Side-chain substitutions in a minibinder against a DUF4440 domain-containing protein

The target is a DUF4440 domain-containing protein from the bacterial family Morganellaceae, and the sequence we use may be just one domain of it. The site combines a helical surface with neighboring strands and loops, and it presents a mixture of hydrophobic, polar and charged side chains.

Here is the target sequence: MNNQKELIAHQSIMELHQWIEDVFTNDQQKGAVSLEKLLSCFSPEFSMITTRGHIAFFVQVSELFHQNIGYKPSLKIEIDSIKTLVNTGDTVVCQYRETHCMNGINQSRWSVVIIEFKEGNALWRYLHETSIVV

And here is the starting design, a minibinder of 65 residues: MTPRERYWYARLLFYKLLLPMLLDHQGFAKRNGTVSGAEREREVQKLQRKIDEARRKIAKYERLL

In silico complex, binder last:
Amino acid sequence: MNNQKELIAHQSIMELHQWIEDVFTNDQQKGAVSLEKLLSCFSPEFSMITTRGHIAFFVQVSELFHQNIGYKPSLKIEIDSIKTLVNTGDTVVCQYRETHCMNGINQSRWSVVIIEFKEGNALWRYLHETSIVV
Amino acid sequence: MTPRERYWYARLLFYKLLLPMLLDHQGFAKRNGTVSGAEREREVQKLQRKIDEARRKIAKYERLL
Repeated sequence: MNNQKELIAHQSIMELHQWIEDVFTNDQQKGAVSLEKLLSCFSPEFSMITTRGHIAFFVQVSELFHQNIGYKPSLKIEIDSIKTLVNTGDTVVCQYRETHCMNGINQSRWSVVIIEFKEGNALWRYLHETSIVV
Repeated sequence: MTPRERYWYARLLFYKLLLPMLLDHQGFAKRNGTVSGAEREREVQKLQRKIDEARRKIAKYERLL
């Protein structure tokens, strides 16, 4: 039972970032459809701390993605090093590394996500990002 | 917080979210070896204008709050 929620949370981390990549690249005009899927993953109570230490809520994140469909046509996002830190009740907390690749240049961050399960759905409740300085 | 101040705060948070994305993109653009130097500089300057506008918006909403 606990392993199923952990597996779904890991899949959500992978899927969400594929949809983010689809939004930014807009390959084959998939940006708008993938944006709908992307936004459905967030709790209405979602909040985050960005790599620059600023808070954002769902409204700001939604506006950012809507304004930036196709904004980074060469973007690739790679996810690795997913580690479950907490898996109890309806809450899964994961750490993972996120790498943005563009024009042969990489930028990476460590992220911690709190995912809450509601009616079997993994919803992103909180995200904290820290830049990896090279 | 009044409804007007809530609006201003939401705008401030948006531009604080946007600015680092623009700065990161400009960093990629400065190092883009796949285009001419003239094309690279045009893109860097286009991004610089967007960065300057975002900074103006942040300053505006910080003053209103």

All structures and effects on binding described here are computed, and none has been tested by experiment.

The starting design meets the target mainly through its first helix. Binder residues L13, F14 and L17 lie around the target's Q60, while M21 and H25 reach the target loop carrying Y71. Farther along, the binder's D24 pairs with the target's R52, and the binder's F28 rests on strand residues around the target's M102. Each trial makes one substitution in the best design so far, which we call the parent, and is compared with that parent.

We begin with R31E. The binder's R31, at the end of the first helix, rests against the target's I105. With the charge reversed, the variant ranks about level with the parent, and we leave it aside. Glutamate also rests against I105, which suggests that this contact uses the carbon stem common to both side chains and depends little on the charge at the tip.

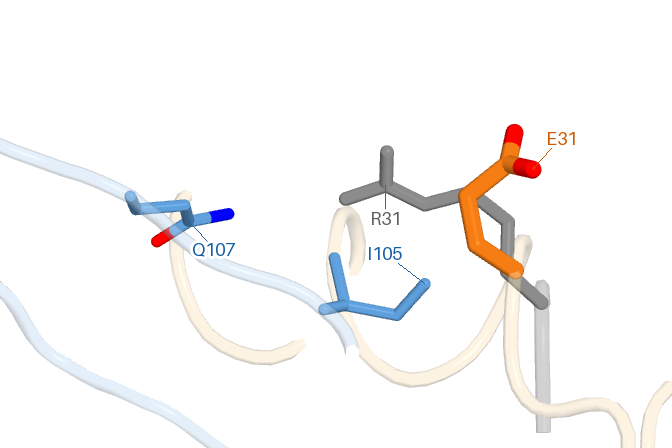
R31E is shown with the old side chain in gray, the new one in orange, and the target's I105 and Q107 in blue. These views use one predicted model apiece and draw its polar contacts as dashes; the text follows the consensus of the predictions, so the two can differ.

Trial 2 is Y9K, at a first-helix tyrosine that only grazes the target's I55. The substitution is computed to be strongly unfavorable. The variant has no reliable bound arrangement, and so faint a starting contact does not explain the size of the loss. The ring may support the binder's own structure, or a positive charge may be poorly tolerated here, but both ideas are conjecture.

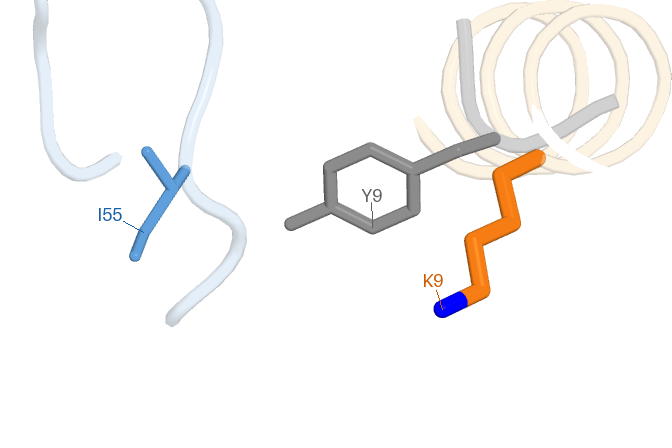
Y9K is shown beside the target's I55.

In trial 3 we have R4Q. This arginine sits near the start of the binder's first helix and makes no lasting contact with the target. By the score, the variant is about equal to the parent, which stays in place. Glutamine makes no lasting contact either, as we might expect for a position outside the interface.

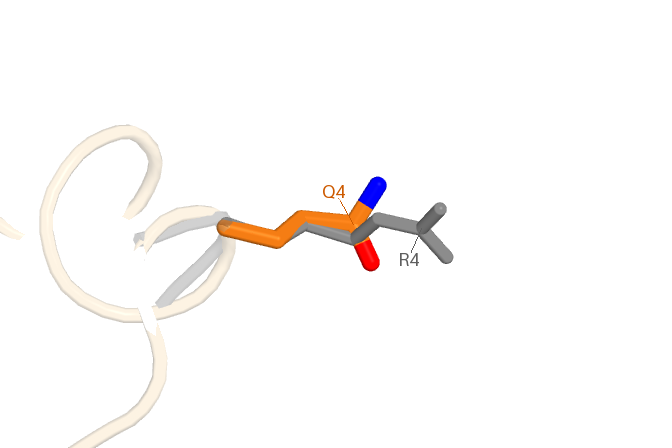
R4Q is shown with no target residue near enough to be drawn.

Trial 4, F14E, replaces a binder ring that lies along the target helix, against Q60, E63, L64 and Q67. The modelled interaction gets much weaker, and the binder can no longer be placed on the target with confidence. A likely reason is that glutamate gives up the broad nonpolar cover over L64 while bringing a negative charge close to the target's own E63.

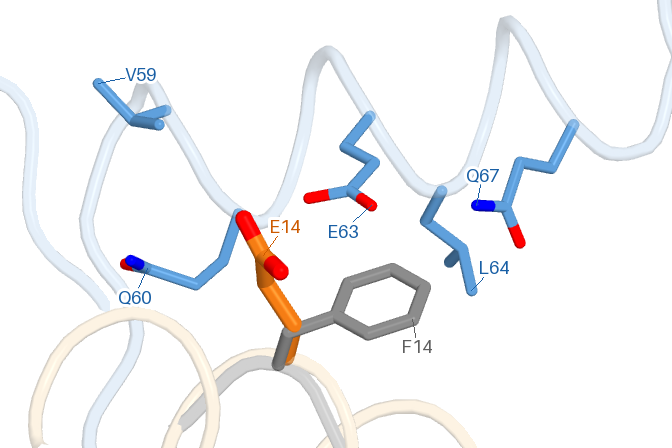
F14E is laid onto the parent's pose, with target residues V59, Q60, E63, L64 and Q67.

Next door on the binder, L13 touches the target's I55, F57 and Q60, and trial 5 shortens it with L13A. The ranking hardly moves, so the parent keeps its leucine. Alanine reaches only Q60. Apparently the contacts with the strand residues I55 and F57 can be given up at little predicted cost.

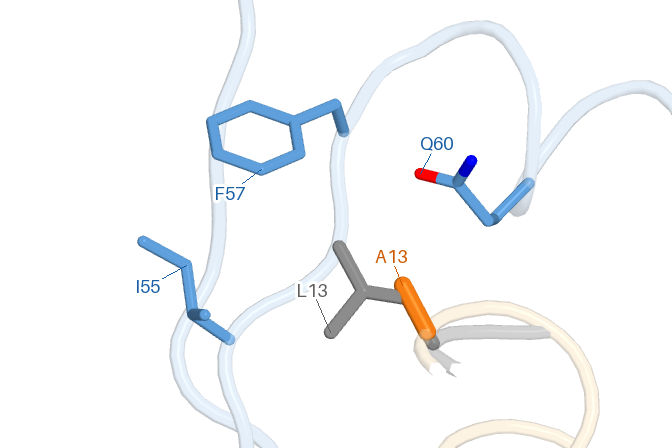
L13A is shown with the target's I55, F57 and Q60.

Trial 6 is L13E, replacing the same leucine against the target's I55, F57 and Q60. This variant underperforms in silico by a wide margin, and no dependable model of its complex emerges. Since alanine is tolerated, losing the leucine cannot be the whole explanation. More probably, a carboxylate pays heavily for shedding water beside isoleucine and phenylalanine, which offer no opposite charge in return.

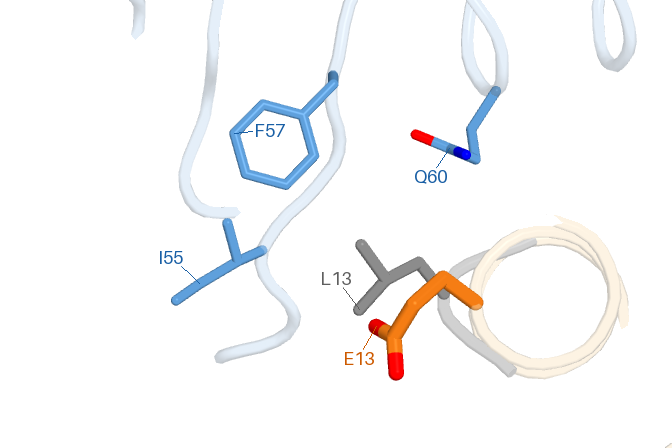
L13E is shown with the target's I55, F57 and Q60.

One helical turn on, the binder's L17 sits among the target's A56, Q60, V61 and L64, where strand meets helix. Trial 7 makes L17S, and the variant ranks far lower than the parent. Its position on the target becomes uncertain. Serine is small and polar, so it plausibly leaves this largely hydrophobic patch unfilled, and it also favors a helix less than leucine does.

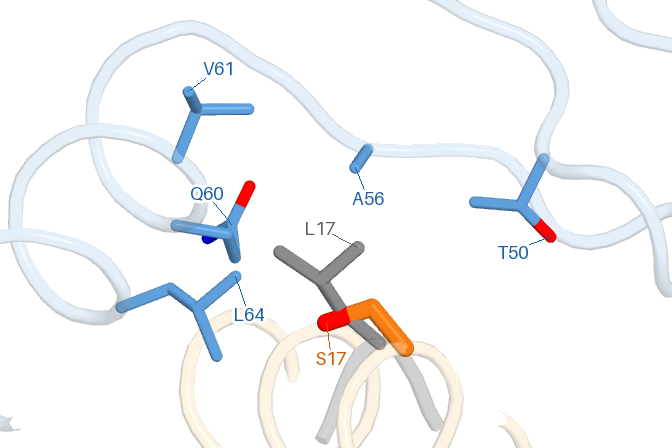
L17S is laid onto the parent's pose, among target residues T50, A56, Q60, V61 and L64.

Trial 8 is F28M, late in the first helix, where the binder's phenylalanine lies on the target's M102, I105 and Q107. The variant outperforms the starting design in silico and becomes the parent. Methionine keeps those partners and adds the target's C101. Elsewhere, the binder's K16 gains a backbone hydrogen bond to the target's H54, and the binder's H25 meets the target's K72, while binder residues M21 and H25 stop packing against the target's Y71. A flexible chain may follow these strands better than a rigid ring in this parent, though the gain could also come from the wider rearrangement.

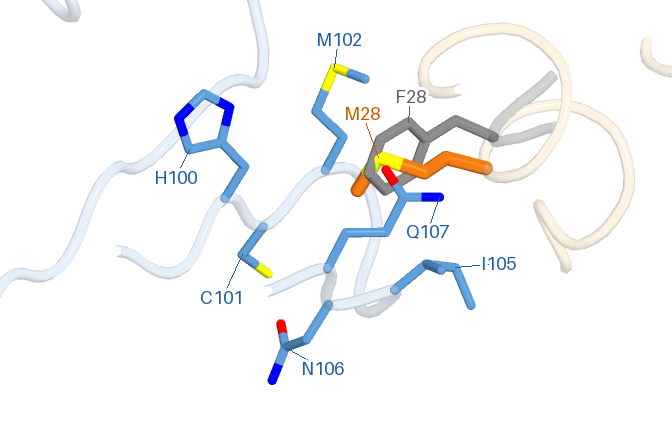
F28M is shown with target residues including C101, M102, I105 and Q107.

With trial 9 we move to the binder's second helix for L47I, at a leucine with no consistent target contact. The substitution is computed to be favorable, and it is carried forward alongside F28M. Isoleucine itself only brushes the target's Y71, but the binder's M21 and L22 now pack against that tyrosine, and the binder's H25 hydrogen bonds to it. The binder's L18 meanwhile loses touch with the target's L64. The effect looks indirect: a differently branched side chain in the second helix may adjust how the first helix meets the target loop.

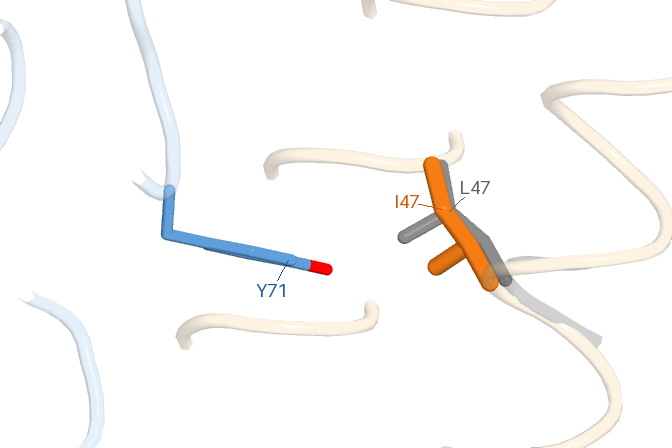
L47I is shown near the target's Y71.

Trial 10 is L13F. In the current parent, the binder's L13 touches the target's F57 and Q60. The variant is far inferior by the score and yields no trustworthy bound structure. Phenylalanine is hydrophobic like leucine, so the likely difficulty is shape, with a rigid ring needing more room than this spot provides.

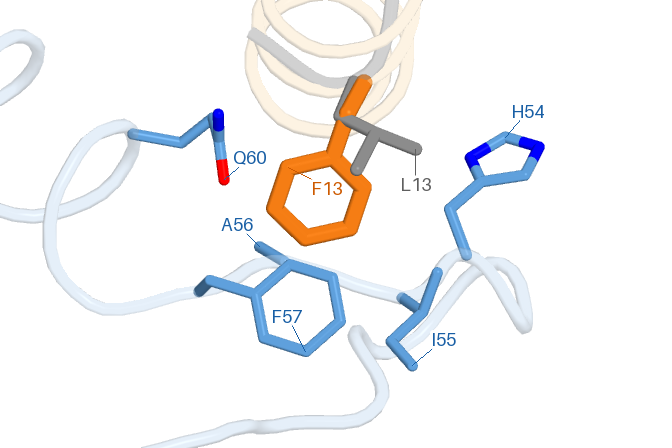
L13F is laid onto the parent's pose, with target residues H54, I55, A56, F57 and Q60.

Back on the second helix, the binder's K50 leans on the target's Y71, and trial 11 makes K50E. The modelled interaction is essentially unchanged, and lysine stays. Glutamate still leans on Y71 and adds a hydrogen bond to it, but the binder's H25 loses its own bond to that tyrosine. One polar partner seems simply to have replaced another.

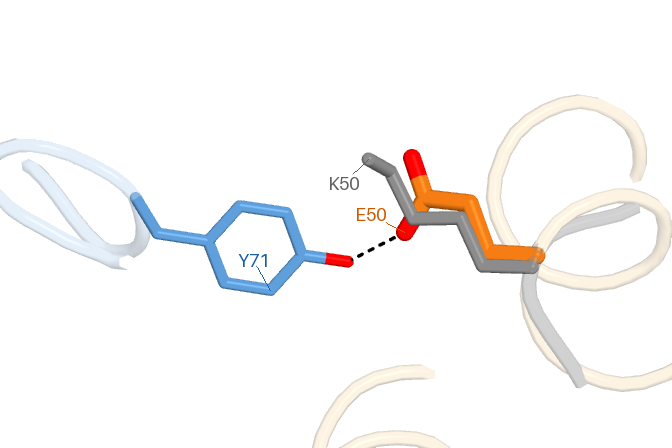
K50E is shown beside the target's Y71.

Trial 12, L13Y, puts tyrosine in place of the binder leucine that contacts the target's F57 and Q60. It ranks far lower than the parent, with no convincing placement on the target. We can now read the variants at this position together. Leucine and alanine are accepted, while glutamate and both aromatic rings are costly, which points to a nonpolar spot with limited space.

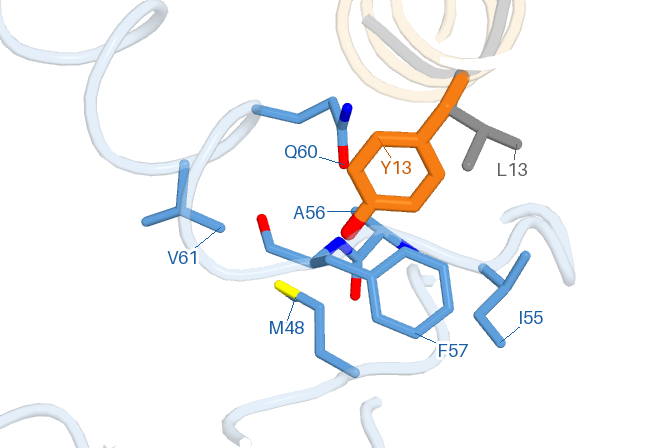
L13Y is laid onto the parent's pose, with target residues including I55, F57 and Q60.

In trial 13 the substitution is P20D. This proline lies within the binder's first helix and touches R52 in a target loop. The modelled interaction gets stronger, and the variant becomes the parent, retaining F28M and L47I. Aspartate hydrogen bonds to the target's T50 and H54, makes a backbone hydrogen bond with R52, and packs against both R52 and H54. The binder also regains the salt bridge from its D24 to R52 and the contact from its L18 to the target's L64. A short carboxylate appears well suited to this polar corner. Removing proline may also relax the helix, and this trial cannot separate the two effects.

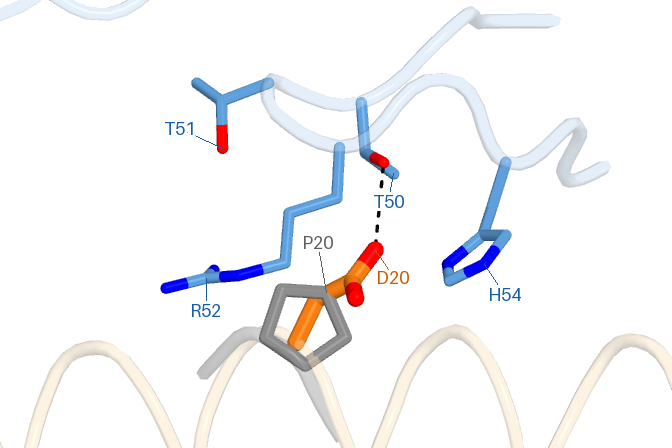
P20D is shown with the target's T50, T51, R52 and H54.

Trial 14, F14Y, adds a hydroxyl to the binder ring that covers the target's Q60, E63, L64 and Q67. The change is computed to be neutral and is not kept. Tyrosine stays against Q60, E63 and L64, though no longer against Q67. Set beside F14E, this suggests that the nonpolar ring is the useful feature and the hydroxyl adds little.

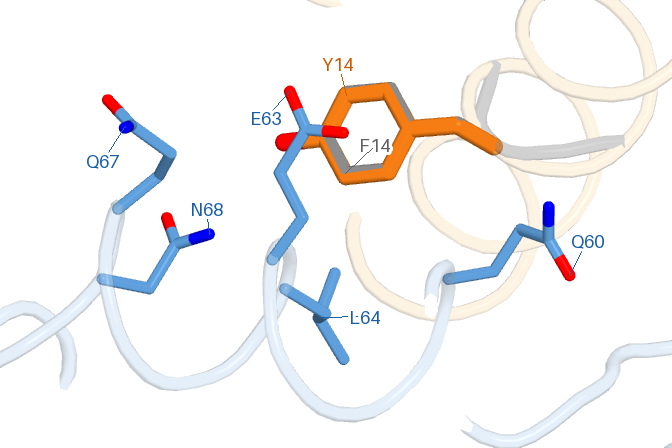
F14Y is shown with the target's Q60, E63, L64, Q67 and N68.

Trial 15 is M28F, which restores the starting residue where the binder's methionine now touches the target's C101, M102, I105, N106 and Q107. The two versions perform about equally in silico, and methionine remains. Phenylalanine contacts the target's H100 in place of C101 and keeps the rest. The binder's D24 loses a backbone hydrogen bond to the target's Q107, and the binder's H25 loses its bond to the target's Y71. Methionine's earlier advantage therefore seems to depend on context, since it is no longer evident with I47 and D20 in the binder.

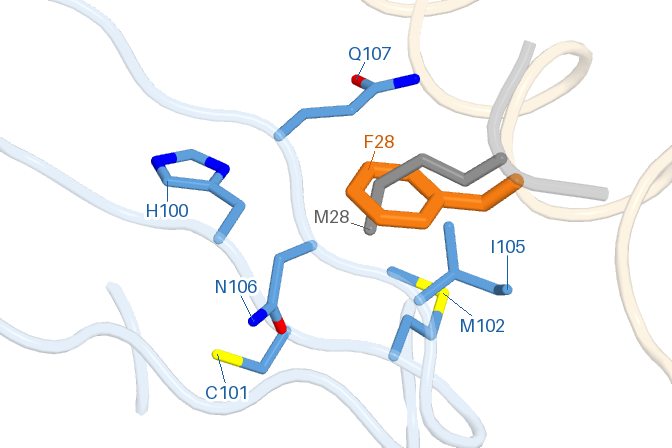
M28F is shown with the target's H100, C101, M102, I105, N106 and Q107.

The binder's R11, on the first helix, forms a salt bridge with the target's E63, and trial 16 makes R11N. The variant ranks about the same, leaving the parent as it is. Asparagine has no persistent contact with the target. The bridge probably contributes little, as is common for surface ion pairs that compete with water.

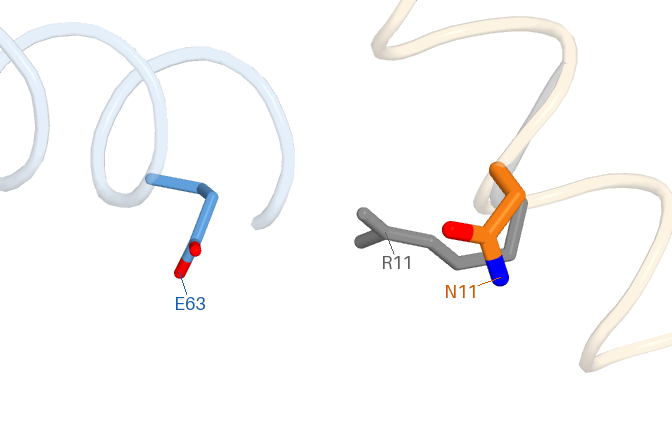
R11N is shown with the target's E63.

Trial 17 is D24N. The binder's aspartate forms salt bridges with the target's R52 and R109, and it meets the target's Q107 through packing and a backbone hydrogen bond. By the score there is little to choose between variant and parent, so aspartate stays. Asparagine keeps the Q107 contacts and hydrogen bonds to R52, although the salt bridges go, as does the backbone bond between the binder's D20 and R52. A polar group of this size seems sufficient even without a charge.

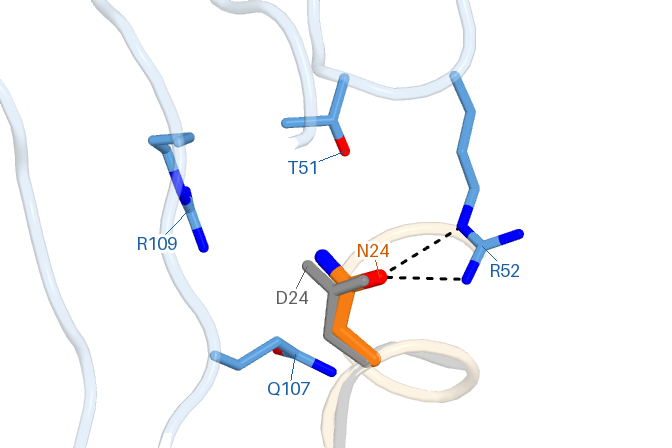
D24N is shown with the target's T51, R52, Q107 and R109.

Trial 18, L17Y, enlarges the binder side chain that sits among the target's A56, Q60, V61 and L64. The modelled interaction holds about steady, and leucine is retained. Tyrosine keeps these partners and extends to the target's M48 and T50, while the binder's M21 loses contact with the target's F24. Together with L17S, this suggests that the patch needs hydrophobic bulk and has room for a ring, though the extra reach brings no net benefit.

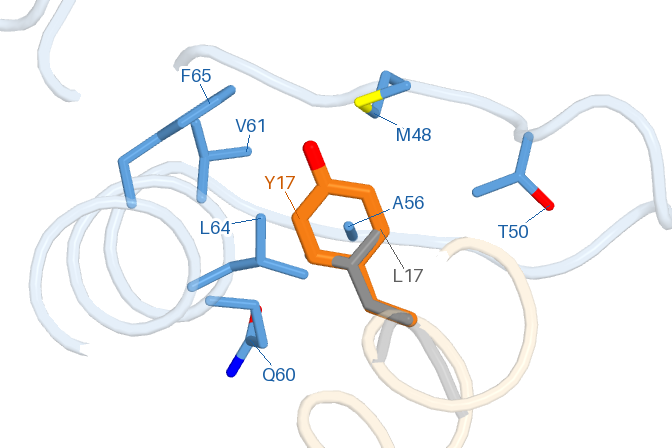
L17Y is shown with target residues including M48, T50, A56, Q60, V61 and L64.

The best design overall is the one from trial 13, carrying F28M, L47I and P20D. It ranks far higher than the starting design, and its interface is predicted with confidence.

Here is its sequence: MTPRERYWYARLLFYKLLLDMLLDHQGMAKRNGTVSGAEREREVQKIQRKIDEARRKIAKYERLL

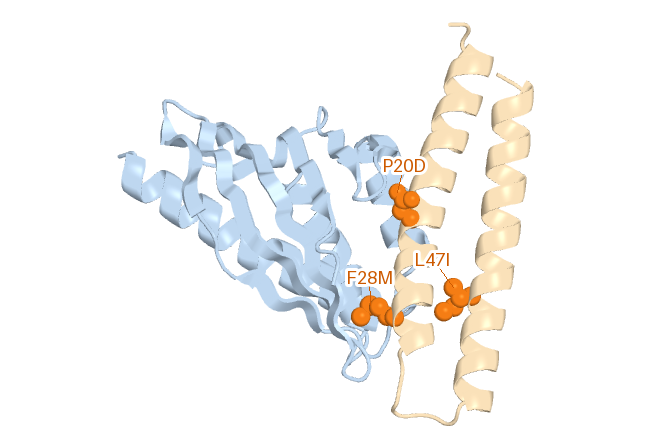
The whole final complex is shown with the target in pale blue, the binder in pale orange, and the side chains that differ from the start as orange spheres.

So what does this target want from a binder? The predictions favor a helix with substantial hydrophobic side chains facing the target's Q60 and L64: phenylalanine or tyrosine at binder position 14, and leucine or tyrosine at 17. Beside them, position 13 does best with a modest nonpolar residue, leucine or alanine. Toward the target's T50, R52 and H54, they favor aspartate over proline at binder position 20, with aspartate or asparagine nearby at 24. Methionine at binder position 28 suits the strands around the target's M102, though phenylalanine matches it in the final background. Isoleucine at binder position 47 is preferred to leucine, perhaps because it helps binder residues 21, 22 and 25 gather around the target's Y71.

Binder positions 4, 11, 31 and 50 tolerate the changes of charge tried there. What the predictions disfavor in the binder is glutamate at 13 or 14, an aromatic ring at 13, serine at 17, and lysine in place of the tyrosine at 9.